Student: The target is a bacterial YCII-related domain-containing protein: MYFLVLLQLLPDAPADVPAHEPFIDSLIERHLVLLGGGFGSEPVDGVIGGYLLHVTDQAQAEAIVATDPYLTSGACTATITHWDLVGIDREAIDHDFD

The starting binder is a nanobody: QVQLQESGGGLVQAGGSLRLSCAASGNVDGIRAMGWYRQAPGKERELVASIFNSGSIDYADSVKGRFTISRDNAKNTVYLQMNSLKPEDTAVYYCAALYGEEHPYNPGQTTLTIYWGQGTQVTVSS

Where do they meet?

Tutor: The site spans helical target residues between Gln58 and Thr72 and a strand from Thr77 to His82. The binder's CDR3 runs along that strand, backbone to backbone. Numbering is sequential along each chain, not by antibody convention. All structures and binding effects here are computed, not measured.

Student: Binder mutation Phe52→Trp: good idea or bad idea?

Tutor: Neither, really; predicted binding holds steady. In CDR2, Phe52 rests on target Ala63. The larger Trp also reaches target Glu62, without evident benefit, so the starting design remains our baseline.

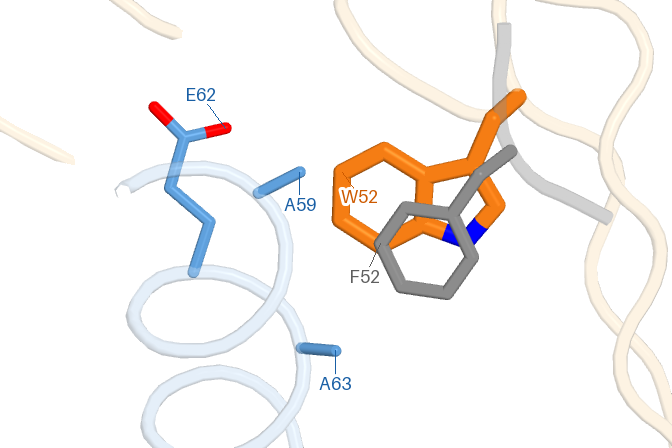
Phe52→Trp near target Glu62 and Ala63, with the old side chain gray, the new orange and target residues blue. Throughout, dashed lines are the polar contacts of just the one model drawn; the text follows the consensus of the predictions, so the two can differ.

Student: What does Leu112→Asn do to complex formation?

Tutor: It is predicted to disfavour it. In CDR3, Leu112 nestles against target Glu62, Val65 and Ile80, and its backbone hydrogen-bonds to that of target Ala78. Asn yields no reliable pose; a polar amide probably suits this largely greasy patch poorly.

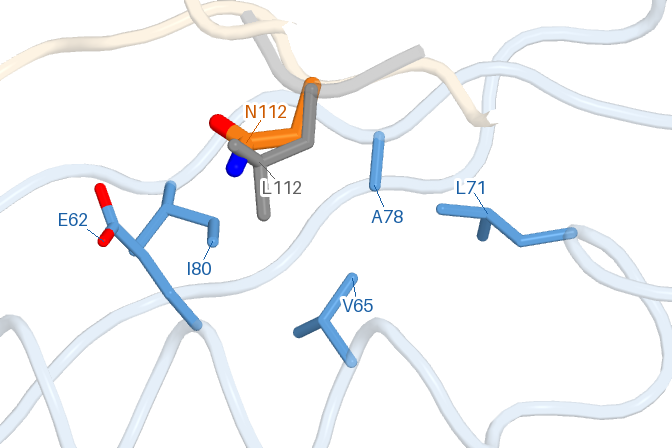
Leu112→Asn among target Glu62, Val65 and Ile80.

Student: Is Thr111→Gln deleterious to binding?

Tutor: No, it is predicted to be neutral. Both side chains only graze target Thr77, Ala78 and Thr79, so there seems little to gain or lose. The baseline stands.

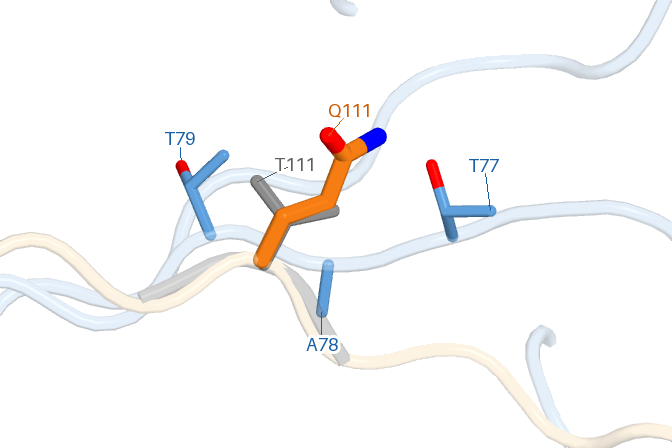
Thr111→Gln beside target Thr77, Ala78 and Thr79.

Student: Leu112→Ile/Ile114→Ala: good idea or bad?

Tutor: Bad idea; predicted binding drops sharply. Ile114, also in CDR3, covers target Ala66, Leu71 and Thr72, whereas this candidate cannot be placed confidently. Ala removes hydrophobic surface, and Ile at 112 branches closer to the backbone than Leu. Either could be responsible.

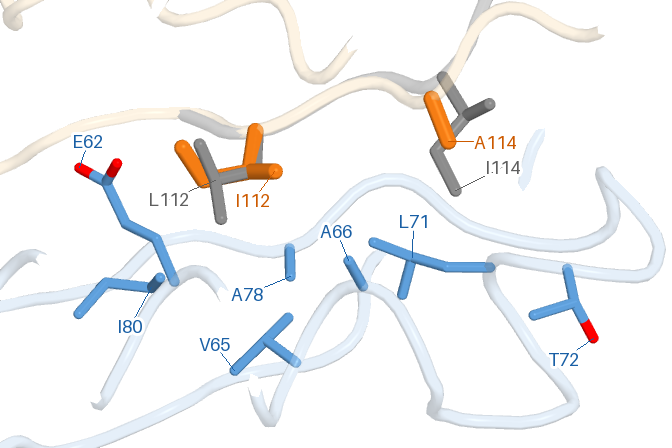
Leu112→Ile/Ile114→Ala near target Val65, Ala66, Leu71 and Ile80.

Student: Predict the effect of Phe52→Tyr on complex formation.

Tutor: It is expected to be essentially unaffected. Tyr leans on target Ala63 just as Phe does, and its hydroxyl finds no steady partner on the target. Phe stays.

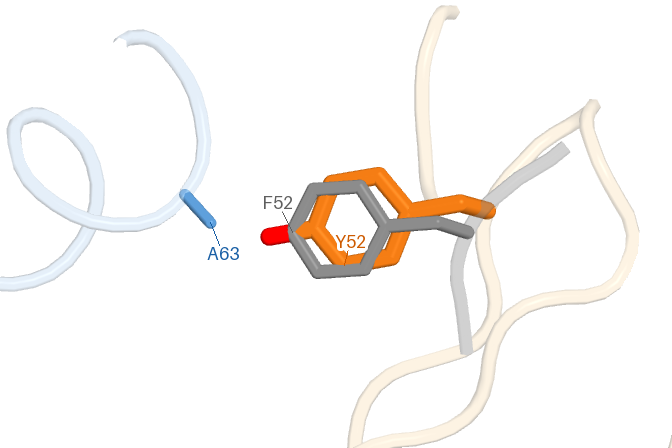
Phe52→Tyr beside target Ala63.

Student: Is Thr111→Leu/Leu112→His deleterious?

Tutor: Yes, severely, in the prediction. No dependable pose emerges. Thr111 has little contact to lose, so I suspect the polar His replacing Leu against target Val65 and Ile80, but the two mutations are not separated.

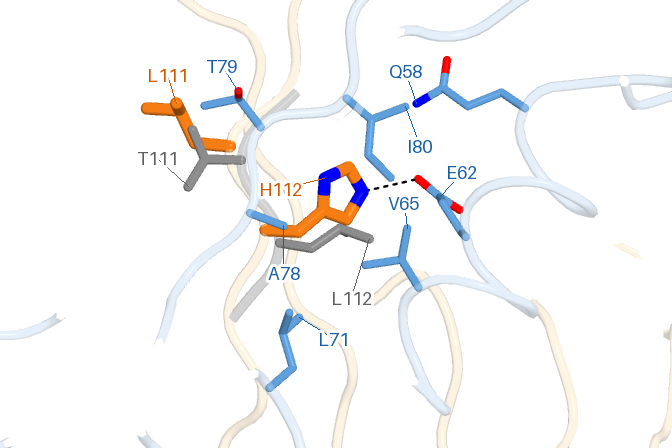
Thr111→Leu/Leu112→His near target Val65, Thr79 and Ile80.

Student: Is Ile114→Tyr a good idea or a bad one?

Tutor: Good idea; predicted affinity rises. Tyr keeps the packing against target Ala66, Leu71 and Thr72 and adds a hydrogen bond to the Ala66 backbone. Its ring plausibly supplies the hydrophobic cover while its hydroxyl reaches a polar partner. This becomes the baseline.

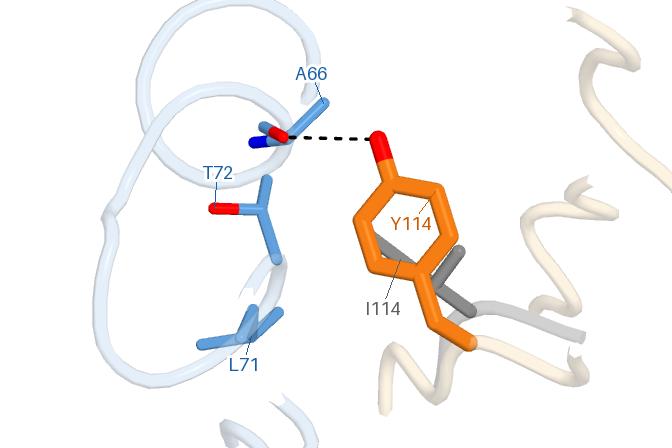
Ile114→Tyr against target Ala66, Leu71 and Thr72.

Student: With Tyr114 in place, what does Phe52→Trp do to complex formation?

Tutor: It is now predicted to favour it. In this baseline Phe52 only brushes target Ala66, while the broader Trp settles on both Ala63 and Ala66. The same mutation is neutral alongside Ile114, so Tyr114 may shift how CDR2 meets the helix. Trp52 is carried forward.

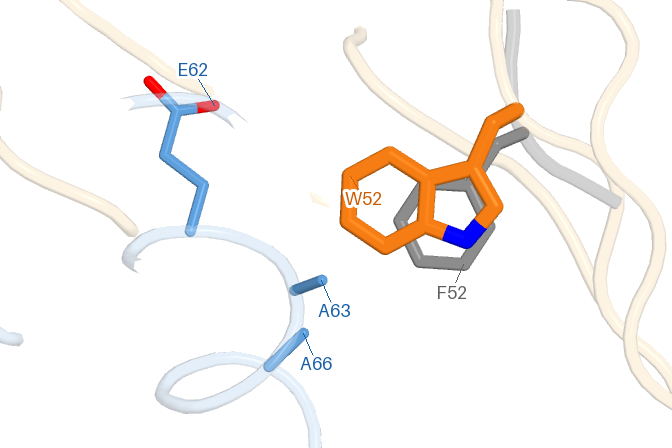
Phe52→Trp near target Glu62, Ala63 and Ala66.

Student: Does Thr111→Pro harm binding?

Tutor: Yes, it is predicted to be strongly deleterious. Although Thr111 hardly meets the target, Pro leaves no trustworthy pose. Its neighbours, binder Thr110 and Leu112, pair with the target strand, and proline's constrained backbone probably distorts that stretch.

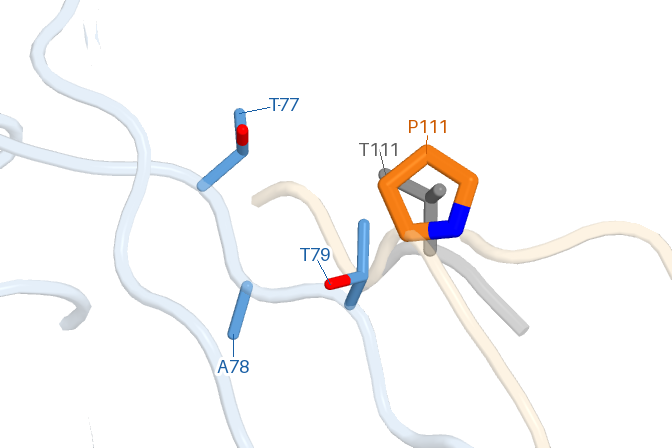
Thr111→Pro, laid onto the earlier pose, beside target Thr77, Ala78 and Thr79.

Student: Leu112→Arg: good or bad for binding?

Tutor: Bad; computed binding falls steeply. The binder has no convincing placement. A long, charged side chain presumably fits badly where Leu meets target Val65 and Ile80, even with the acidic Glu62 nearby.

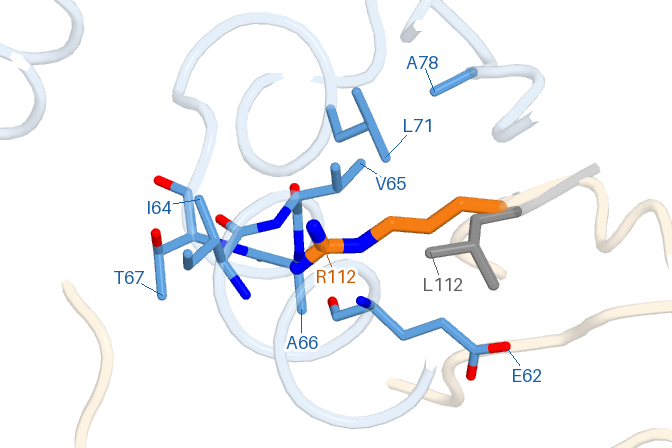
Leu112→Arg, laid onto the earlier pose, near target Glu62, Val65 and Leu71.

Student: What is the prediction for Gly108→Ser/Leu112→Phe?

Tutor: Complex formation is predicted to be strongly disfavoured. Ser108, in CDR3, preserves glycine's backbone hydrogen bond with target His82. Phe112 retains target Glu62, Ile80 and Ala78 but loses Val65, and binder Thr110 loses its hydrogen bond to target Gln58. The ring may fit less snugly than Leu, though Ser could contribute.

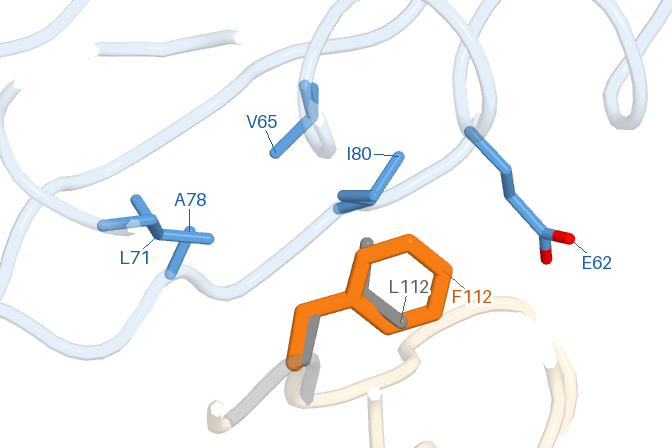
Leu112→Phe among target Glu62, Val65 and Ile80.

Student: Is Leu112→Tyr/Tyr114→Ile deleterious?

Tutor: Yes, predicted binding is far weaker. Tyr112 gains hydrogen bonds to target Gln58 and Glu62 but loses Val65. Ile114 gives up the bond to the target Ala66 backbone, which binder framework residue Tyr37 now makes. Binder Trp52 trades target Ala66 for Glu62, and binder Gln109 and Thr110 lose their bonds to target Thr81 and Gln58. The new bonds apparently cannot offset the losses, and neither mutation can be blamed alone.

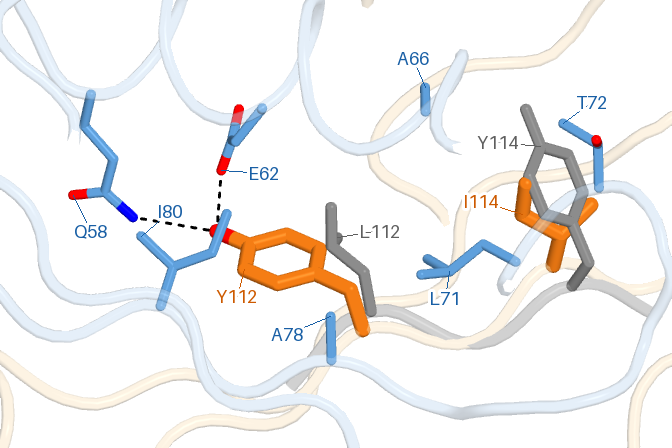
Leu112→Tyr/Tyr114→Ile near target Gln58, Glu62, Ala66 and Ile80.

Student: Leu98→Tyr/Thr110→Val: good idea or bad?

Tutor: Good idea; modelled affinity rises. In CDR3, Leu98 touches target Ala66, whereas Tyr lies against both Glu62 and Ala66 and hydrogen-bonds to their backbones. Val110 keeps threonine's backbone bond with target Ile80 and, with a methyl replacing the hydroxyl, adds packing there. Its bond to target Gln58 goes, as does that from binder Gln109 to target Thr81. Either mutation could drive the gain, and both join the baseline.

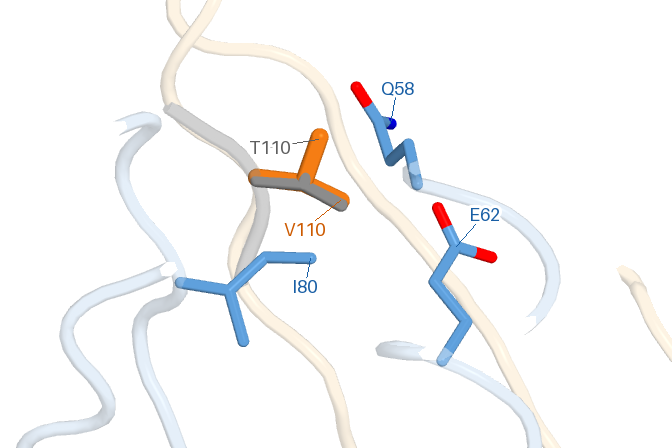
Thr110→Val near target Gln58, Glu62 and Ile80.

Student: How does Asp29→Ser affect complex formation?

Tutor: It is predicted to leave it about the same. This CDR1 position makes no lasting target contact with either residue, which probably explains why removing the charge matters little. Asp stays.

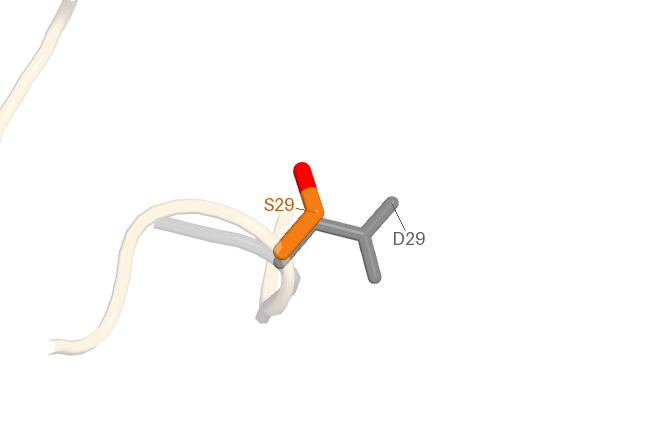
Asp29→Ser, with no target residue close enough to draw.

Student: Is Val110→Lys deleterious?

Tutor: Yes, it is predicted to weaken binding. Lys keeps the backbone bond to target Ile80, touches Gln58 and forms a salt bridge with Glu62, while binder Gln109 regains its bond to target Thr81. But valine's packing against Ile80 disappears. That may outweigh a salt bridge, especially as charged groups must shed water to pair.

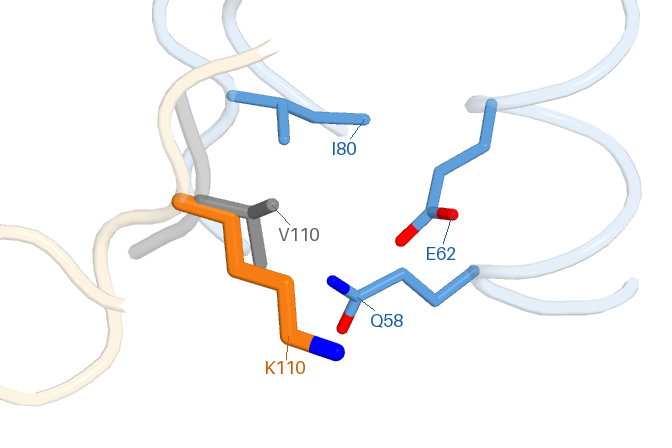
Val110→Lys near target Gln58, Glu62 and Ile80.

Student: And Trp52→Phe, good idea or bad?

Tutor: Bad idea; predicted binding drops. Both rings contact target Ala63 and Ala66, so the contacts alone do not explain it. It does agree with the earlier preference for Trp once Tyr114 is present.

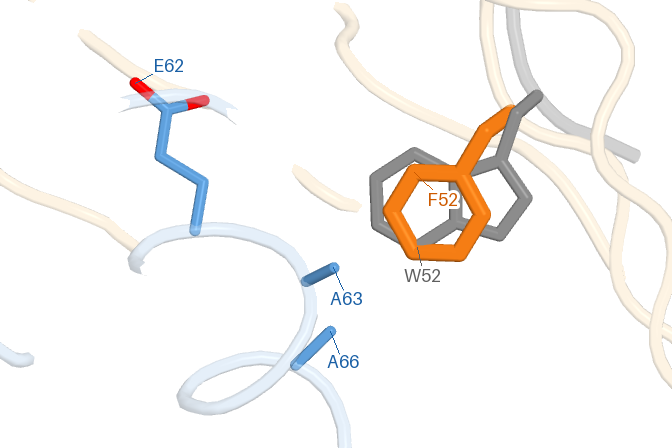
Trp52→Phe near target Glu62, Ala63 and Ala66.

Student: Predict the outcome of Gly108→Asn/Leu112→Trp.

Tutor: Complex formation is expected to be heavily disfavoured. Here Gly108 and Asn alike only skim target Ile80, Thr81 and His82. Trp112 holds on to target Glu62, Ile80 and Ala78 but, like Phe and Tyr, loses Val65. That suggests a shape mismatch, although each aromatic comes with a second mutation.

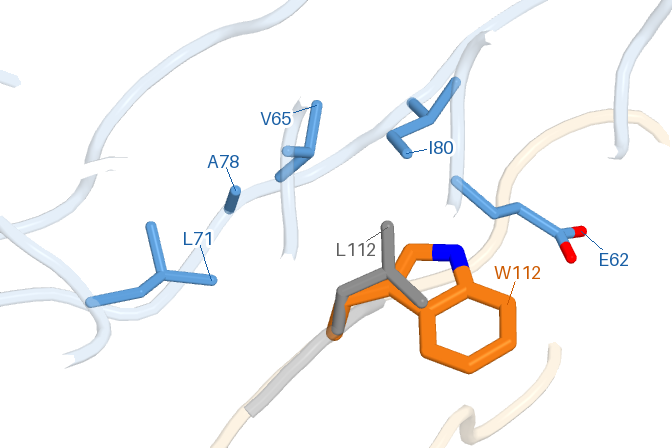
Leu112→Trp among target Glu62, Val65 and Ile80.

Student: Which candidate is best overall?

Tutor: The one carrying Phe52→Trp/Leu98→Tyr/Thr110→Val/Ile114→Tyr. It is predicted to bind far better than the start, with a confidently modelled interface.

Its sequence is: QVQLQESGGGLVQAGGSLRLSCAASGNVDGIRAMGWYRQAPGKERELVASIWNSGSIDYADSVKGRFTISRDNAKNTVYLQMNSLKPEDTAVYYCAAYYGEEHPYNPGQVTLTYYWGQGTQVTVSS

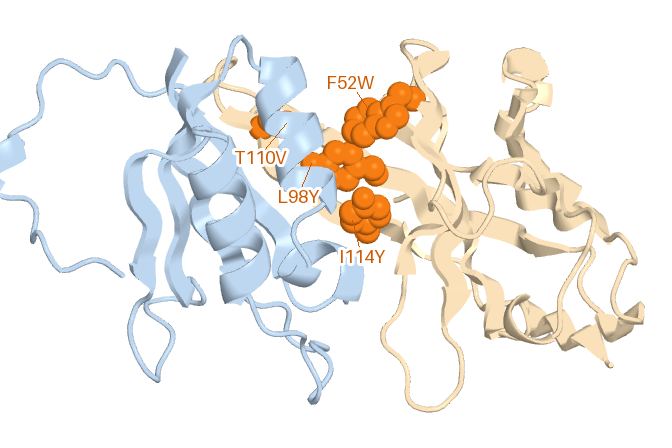
The whole final complex, with the target pale blue, the binder pale orange and side chains that differ from the start as orange spheres.

Student: So what does this target want from a binder?

Tutor: The predictions favour a CDR3 that pairs with the target strand, through backbone bonds from binder positions 110 and 112 to target Ile80 and Ala78. Leu suits 112, reaching both target Val65 and Ile80, and every candidate replacing it fares worse.

Around target Ala66, they favour aromatics: Tyr114 for packing plus a hydrogen bond to the target backbone, and Trp52 once Tyr114 is present. Tyr98, which offers similar chemistry, and the small hydrophobic Val110 are favoured as a pair. Binder Arg32 keeps its salt bridge with target Glu62, and binder Trp116 its contact with target Thr72, though neither is varied.

The predictions argue against Asn or Arg at 112, and less directly against rings there, as well as Pro at 111 and Lys at 110. Extra polar contacts appear a poor trade when they cost packing against target Val65 or Ile80.